Design review of a nanobody against a Pontibacter YopX domain protein

The nanobody covered a patch of strands and an adjoining loop on a YopX protein domain-containing protein from Pontibacter. The strands presented isoleucines among charged and polar side chains, while the loop carried a tryptophan flanked by acidic residues.

Target sequence: MEKKKYICRWGDWDERALNTYDDREKEVTQDYFTDQNGYDEEDINAIDMLEVGEQYDVGSGNQIVERIK

Starting nanobody: QVQLQESGGGTVQPGGSLKLSCSAAPERTSSIFGMGWFRQAPGQEREFVAGIIWGTGRTYYADSVKGRFTISRDNAMNAVYLQMNSVKAEDTAVYYCAAEITTVIDDEVKREFYWGQGTQVTVSS

Co-folded model of the target and the binder:
Amino acid sequence: MEKKKYICRWGDWDERALNTYDDREKEVTQDYFTDQNGYDEEDINAIDMLEVGEQYDVGSGNQIVERIK
Amino acid sequence: QVQLQESGGGTVQPGGSLKLSCSAAPERTSSIFGMGWFRQAPGQEREFVAGIIWGTGRTYYADSVKGRFTISRDNAMNAVYLQMNSVKAEDTAVYYCAAEITTVIDDEVKREFYWGQGTQVTVSS
Repeated sequence: MEKKKYICRWGDWDERALNTYDDREKEVTQDYFTDQNGYDEEDINAIDMLEVGEQYDVGSGNQIVERIK
Repeated sequence: QVQLQESGGGTVQPGGSLKLSCSAAPERTSSIFGMGWFRQAPGQEREFVAGIIWGTGRTYYADSVKGRFTISRDNAMNAVYLQMNSVKAEDTAVYYCAAEITTVIDDEVKREFYWGQGTQVTVSS
């Protein structure tokens, strides 16, 4: 079974559009989303429920998580 | 490749209103992460106007347009709109639609911005 993959994107969208994608995003697998890494149970459950192409707003971290695989 | 089709530009009096539209036609291996509007007046650098995150609906506005412009989306039409109210002479510019697209091909992830051709907005008496 293939692991789910996600892109985490931090910061405001205008900075992304005017800047590069270098240090404001990260490709991760599902095991990244833990309480140790700053995600609460609500966030972890919502991320687990994502379908490919769907997004979840981690508001407290100014972060959007998108499932890509 | 993603093509963006802009419309709605024109001439409007100070204090008036105008609505811009932009639609995207992403390929099936691609998804829209966000869409928005930038503008450029002659002799100026392109500046951000407004943006919206596609899946969540979170919006962003430049300070110069807050309270006057509203960005919205229609997920079914793959379209984003900019409602421009209380326009000022300083809003005169070419307005560009932009889209941030995520593409996955053979386990490779590509993240790119695409830009429309621009639509002129002129605020004059």

All structures and outcomes were computed rather than measured, with each effect judged by comparing predicted interfaces. Numbering runs sequentially along each chain and follows no antibody scheme.

At the start, binder Phe33, Phe38, Phe48, Ile53, Tyr60, Glu100 and Phe113 gathered around target Trp13, and binder Glu100 also formed salt bridges with target Arg9 and Arg16. Each mutant was made from, and compared with, the best design so far, called the template.

1. Gly55→Leu + Phe113→Gly changed a CDR2 glycine with a backbone hydrogen bond to target Gln55 and a CDR3 ring lying against target Trp13, Arg16, Ala17 and Tyr21. By the model's reckoning, this mutant was a weaker binder than the template. It could not be placed reliably, so the contacts offered no explanation, and neither mutation could be blamed alone.

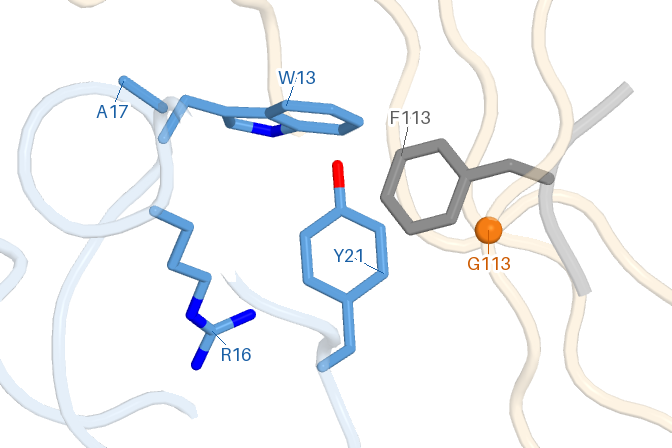
Phe113→Gly is shown with the old side chain in gray, the new residue in orange and target Trp13, Arg16, Ala17 and Tyr21 in blue. Each close-up shows one of several predicted models, with close polar atoms joined by dashes; the description keeps to bonds found in a majority of the models.

2. Ala98→Trp enlarged a CDR3 residue that only grazed target Trp13. The predicted affinity declined. No dependable pose emerged, possibly because there was too little room for another indole beside the target's own.

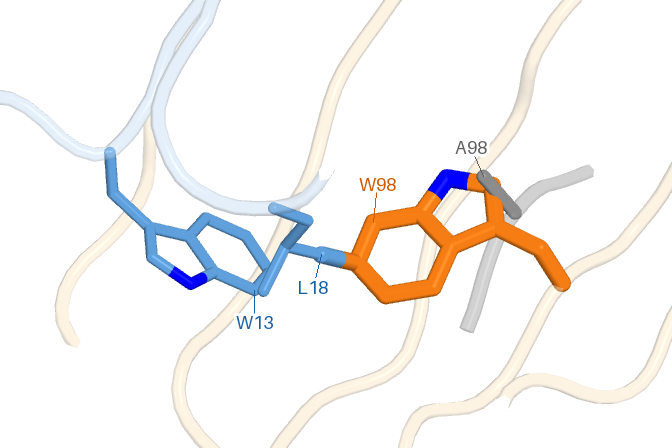
Ala98→Trp is shown with target Trp13 and Leu18.

3. Tyr60→Asn + Phe113→Gly removed a CDR2 ring resting on target Asp12 and Trp13, along with the CDR3 ring on target Trp13, Arg16, Ala17 and Tyr21. The pair left the modelled hold tighter, and this mutant became the template. Asn60 kept contact with target Asp12 and hydrogen-bonded to the Trp13 backbone, while Gly113 brushed target Leu18 and binder Trp115 settled against it. Smaller residues may have let the target loop seat differently, though this comparison did not separate their effects.

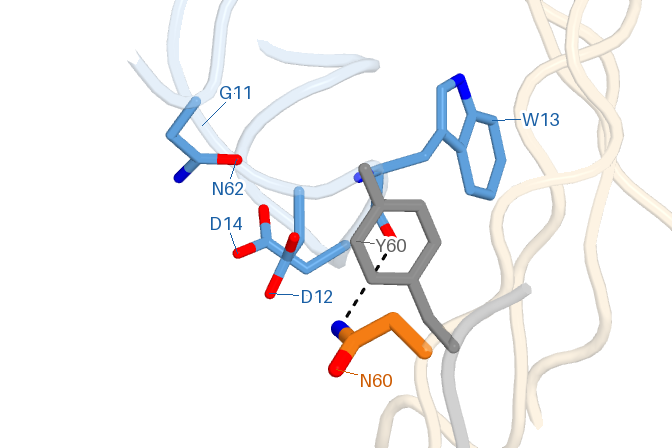
Tyr60→Asn is shown with target Gly11, Asp12, Trp13, Asp14 and Asn62.

4. Gly55→Asp put an acid at the CDR2 position whose backbone bonded to target Gln55. The model rated this mutant a far weaker binder than the template. Its placement was uncertain, but repulsion from nearby target acids such as Asp57 was a plausible cause.

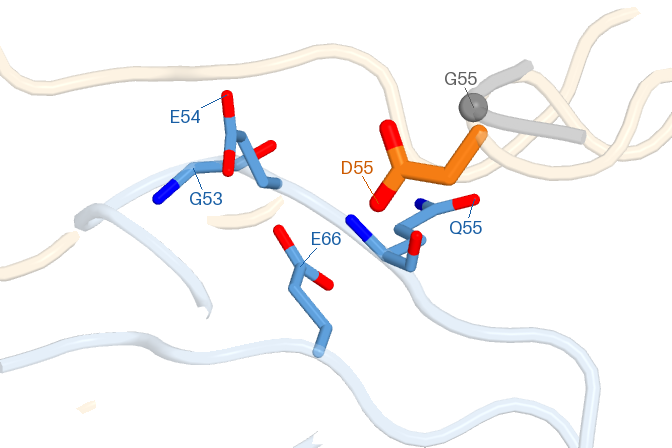
Gly55→Asp is laid onto the earlier design's pose, beside target Gly53, Glu54, Gln55 and Glu66.

5. Ile53→Gly + Asp107→Leu altered a CDR2 contact with target Ile64 and a CDR3 acid that paired with target Lys69, made a backbone hydrogen bond to Lys5 and lay near the like-charged Glu2. Computed affinity fell sharply. The model found no convincing pose, and the loss of nonpolar packing, the salt bridge or both could have been responsible.

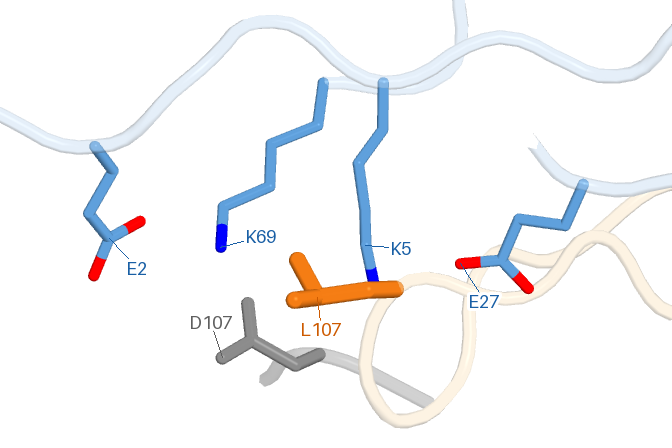
Asp107→Leu is laid onto the earlier design's pose, beside target Glu2, Lys5, Glu27 and Lys69.

6. Gly55→Leu gave a nonpolar side chain to the CDR2 glycine that bonded through its backbone to target Gln55. The predicted hold tightened, and the mutation was carried forward. Leu55 lay across target Gln55, Tyr56, Asp57 and Ile64, probably burying strand surface that glycine had left open, without the charge of aspartate. This design differed from mutant 1 only at binder position 60, so asparagine was favored over tyrosine in this background.

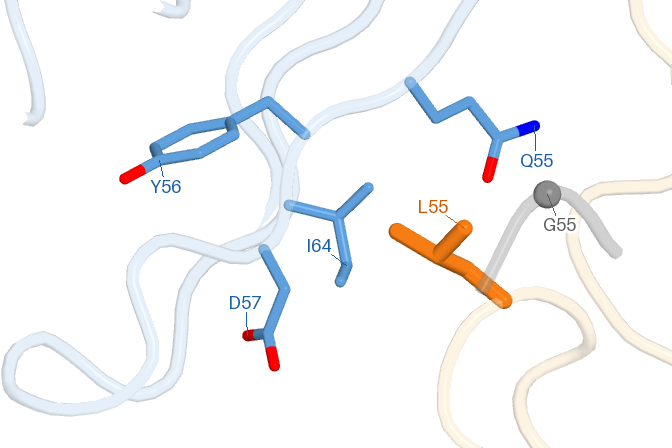
Gly55→Leu is shown with target Gln55, Tyr56, Asp57 and Ile64.

7. Thr56→Arg lengthened a CDR2 residue that touched target Asp57. By the model's estimate, the mutant bound more weakly than the template. Arg56 kept that contact and added a salt bridge to Asp57, so the contacts did not explain the decline. An exposed ion pair may not repay the cost of desolvating and ordering a long side chain.

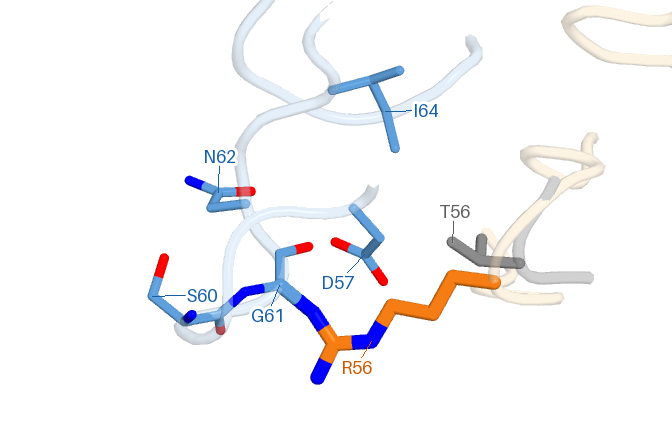
Thr56→Arg is shown with target Asp57, Ser60, Gly61, Asn62 and Ile64.

8. Ile32→Asn introduced a polar side chain at a CDR1 position with a backbone hydrogen bond to target Gln55. Expected affinity dropped steeply. No reliable pose remained. Since a backbone bond needs no particular side chain, the isoleucine may have served to hold CDR1 in shape.

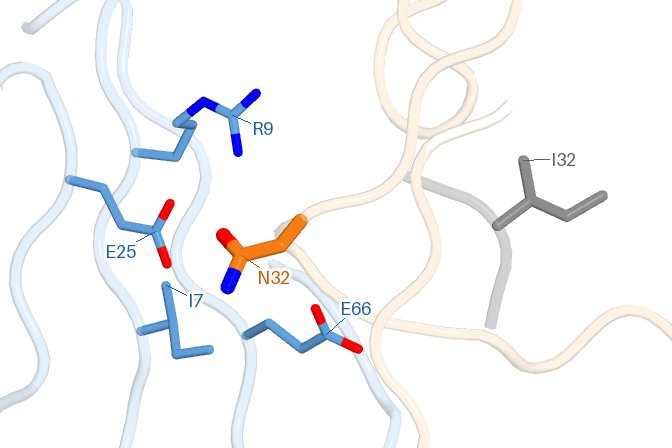
Ile32→Asn is laid onto the earlier design's pose, with target Ile7, Arg9, Glu25 and Glu66.

9. Arg111→Ile replaced a CDR3 residue that formed a salt bridge with target Glu25 and sat near the like-charged target Arg9. The mutation left the modelled grip firmer and entered the template. Ile111 rested on target Ile7 and Glu25, and binder Ile53 and Ala98 gained packing on target Trp13. Relief of repulsion and added nonpolar contact apparently outweighed the lost salt bridge.

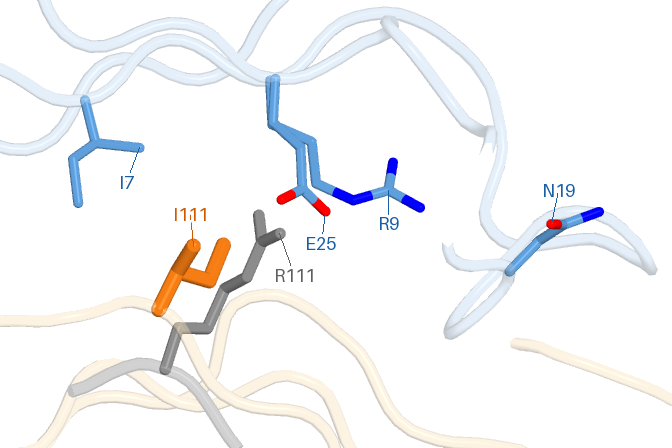
Arg111→Ile is shown with target Ile7, Arg9, Asn19 and Glu25.

10. Ser31→Arg + Val109→Ile changed a CDR1 serine hydrogen-bonded to target Glu66 and a CDR3 valine lying on target Ile68. The model judged this a much weaker binder than the template. Ile109 kept the valine's contact, while Arg31 bonded to the backbone of target Gly53. Binder Ile32 lost its bond to target Gln55, and binder Phe33 left target Glu66. This suggested a disturbed CDR1, although neither mutation was tested alone.

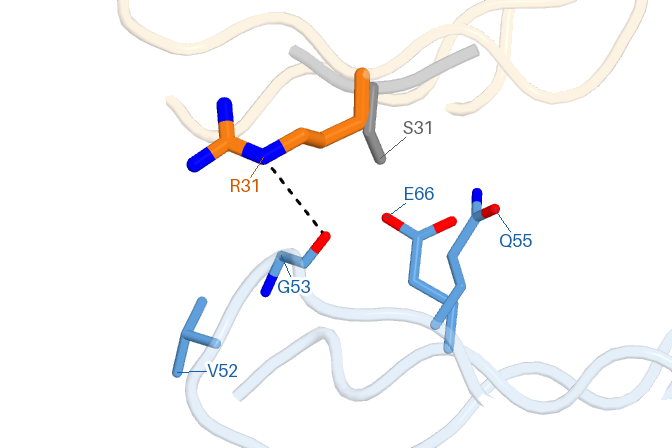
Ser31→Arg is shown with target Val52, Gly53, Gln55 and Glu66.

11. Ser31→Gly + Ile111→Leu removed the hydroxyl bonded to target Glu66 and reshaped the side chain on target Ile7 and Glu25. Predicted affinity improved, and both mutations were kept. Gly31 only skimmed target Gln55 and Glu66, whereas Leu111 retained the isoleucine's partners and also reached target Arg9. The gain could have come from a more adaptable CDR1 backbone, a closer leucine fit or both.

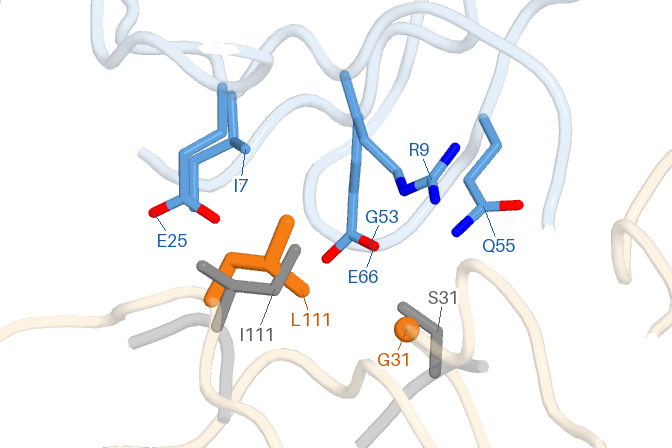
Ser31→Gly + Ile111→Leu is shown with target Ile7, Arg9, Glu25, Gly53, Gln55 and Glu66.

12. Met35→His exchanged a CDR1 residue in marginal contact with target Trp13. The computed hold became far looser. The pose was unresolved, perhaps because a rigid, polar ring could not fill the space that flexible methionine had occupied.

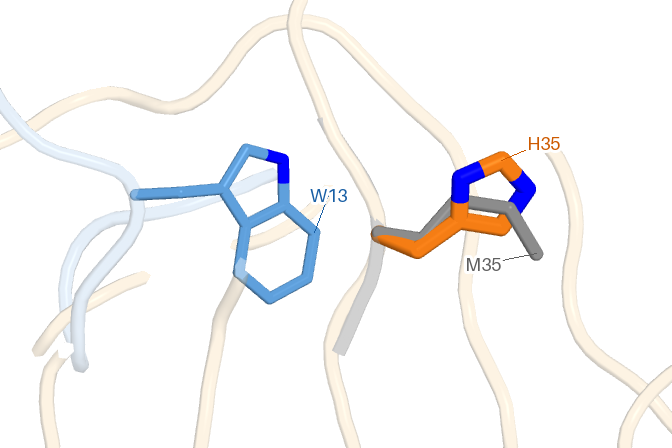
Met35→His is laid onto the earlier design's pose, beside target Trp13.

13. Asn60→Tyr + Leu111→Arg restored two starting residues, replacing an asparagine against target Asp12 and Asp14 and a leucine against target Ile7, Arg9 and Glu25. By the model's reckoning, binding was far weaker than the template's. No trustworthy pose was found. The loss could not be apportioned, but it agreed with the earlier comparisons at both positions.

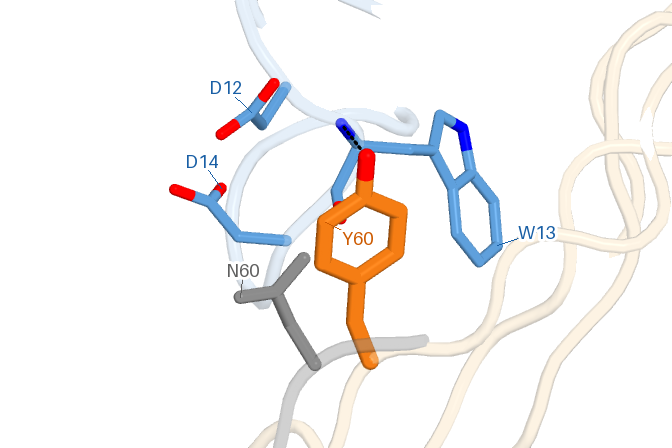
Asn60→Tyr is shown with target Asp12, Trp13 and Asp14.

14. Phe33→His + Ile53→Leu changed the CDR1 ring covering target Ile7, Arg9, Ile64 and Glu66 and the CDR2 residue against target Asp12, Trp13 and Ile64. Modelled affinity declined greatly. The binder shifted, leaving His33 without a stable partner and Leu53 on target Trp13 alone. Binder Gly34 and Ala98 lost their contacts with that tryptophan, and binder Glu100 no longer packed against target Arg9. Either mutation might have unsettled the nonpolar center of the interface.

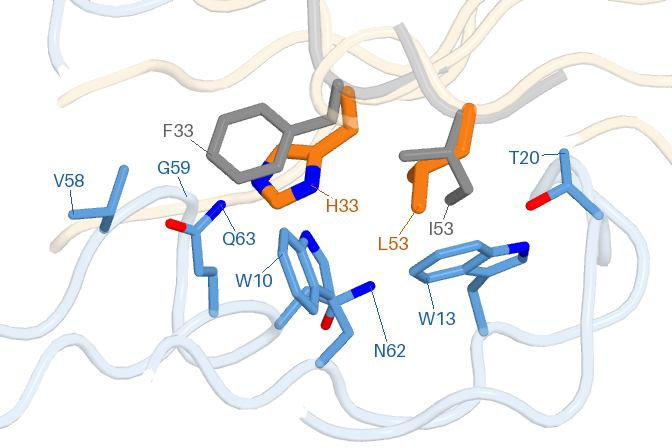
Phe33→His + Ile53→Leu is shown with the old binder laid onto the new pose, among target residues including Trp10, Trp13, Val58 and Asn62.

15. Ala99→Thr added a branched side chain at a CDR3 position lightly touching target Trp13 and Leu18. It left the predicted hold much looser. The model gave no clear placement, and crowding at the base of CDR3 was one possible reason.

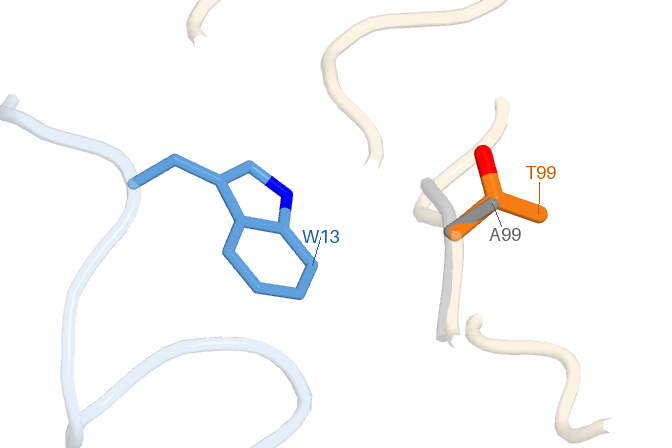
Ala99→Thr is laid onto the earlier design's pose, beside target Trp13.

16. Arg58→Gln neutralized a CDR2 residue that formed a salt bridge with target Asp12. The model rated the mutant about as good a binder as the template, which was retained. Gln58 hydrogen-bonded to the same aspartate, and binder Asn60 gained a bond to the backbone of target Trp13. These bonds may have offset the lost charge pair.

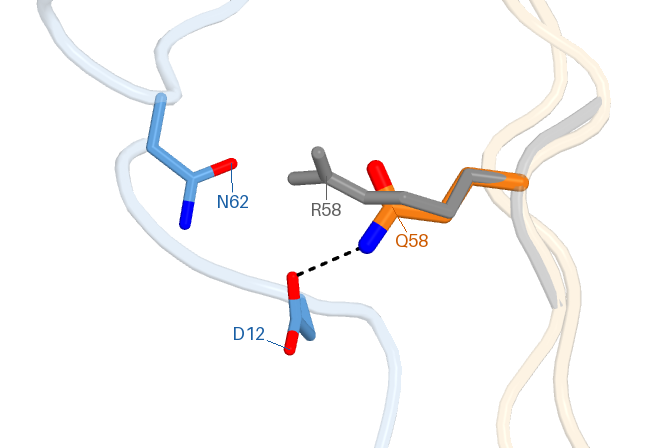
Arg58→Gln is shown with target Asp12 and Asn62.

17. Met35→Tyr placed a large aromatic residue at the CDR1 position that just reached target Trp13. Predicted affinity fell heavily. No pose could be assigned with confidence. As with histidine, a ring seemed to suit the local packing less well than methionine did.

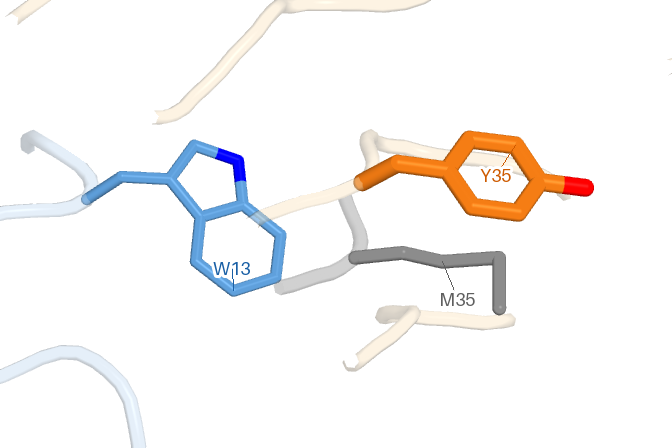
Met35→Tyr is shown with target Trp13.

The best design overall was mutant 11, which carried Ser31→Gly + Gly55→Leu + Tyr60→Asn + Arg111→Leu + Phe113→Gly. It was predicted to bind far better than the starting nanobody, and its interface was modelled with confidence.

Final nanobody: QVQLQESGGGTVQPGGSLKLSCSAAPERTSGIFGMGWFRQAPGQEREFVAGIIWLTGRTNYADSVKGRFTISRDNAMNAVYLQMNSVKAEDTAVYYCAAEITTVIDDEVKLEGYWGQGTQVTVSS

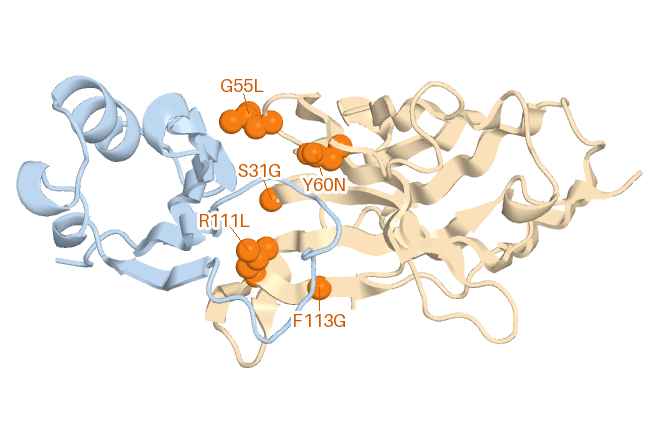
The whole final complex is shown with the target in pale blue, the binder in pale orange and the side chains that differ from the start as orange spheres.

The predictions favored a binder that enclosed target Trp13 and laid nonpolar side chains across the neighboring strands. Binder Phe38, Phe48, Ile53 and Ala98 surrounded the tryptophan, and Gly34 and Glu100 hydrogen-bonded to it. On the strands, binder Phe33, Leu55, Val109 and Leu111 together covered target Ile7, Ile64 and Ile68. Binder Ile32, Glu100 and Thr102 made polar links to target Gln55, Arg9 and Glu66, respectively. Several of these positions were never varied, so their importance rested on contacts alone.

The clearest preferences in the binder were for leucine at 55, an aliphatic residue at 111 and, alongside Leu55 and Gly113, asparagine at 60. Position 58 accepted arginine or glutamine. The predictions also favored keeping Ile32, Met35, Ala98 and Ala99 and, on the less direct evidence of paired mutations, Phe33, Ile53 and a small residue at 31. They disfavored an acid at 55, rings at 35 and added bulk at 98 or 99. Although the site was acidic, arginine at 56 or 111 formed a salt bridge and still fared worse than an uncharged side chain.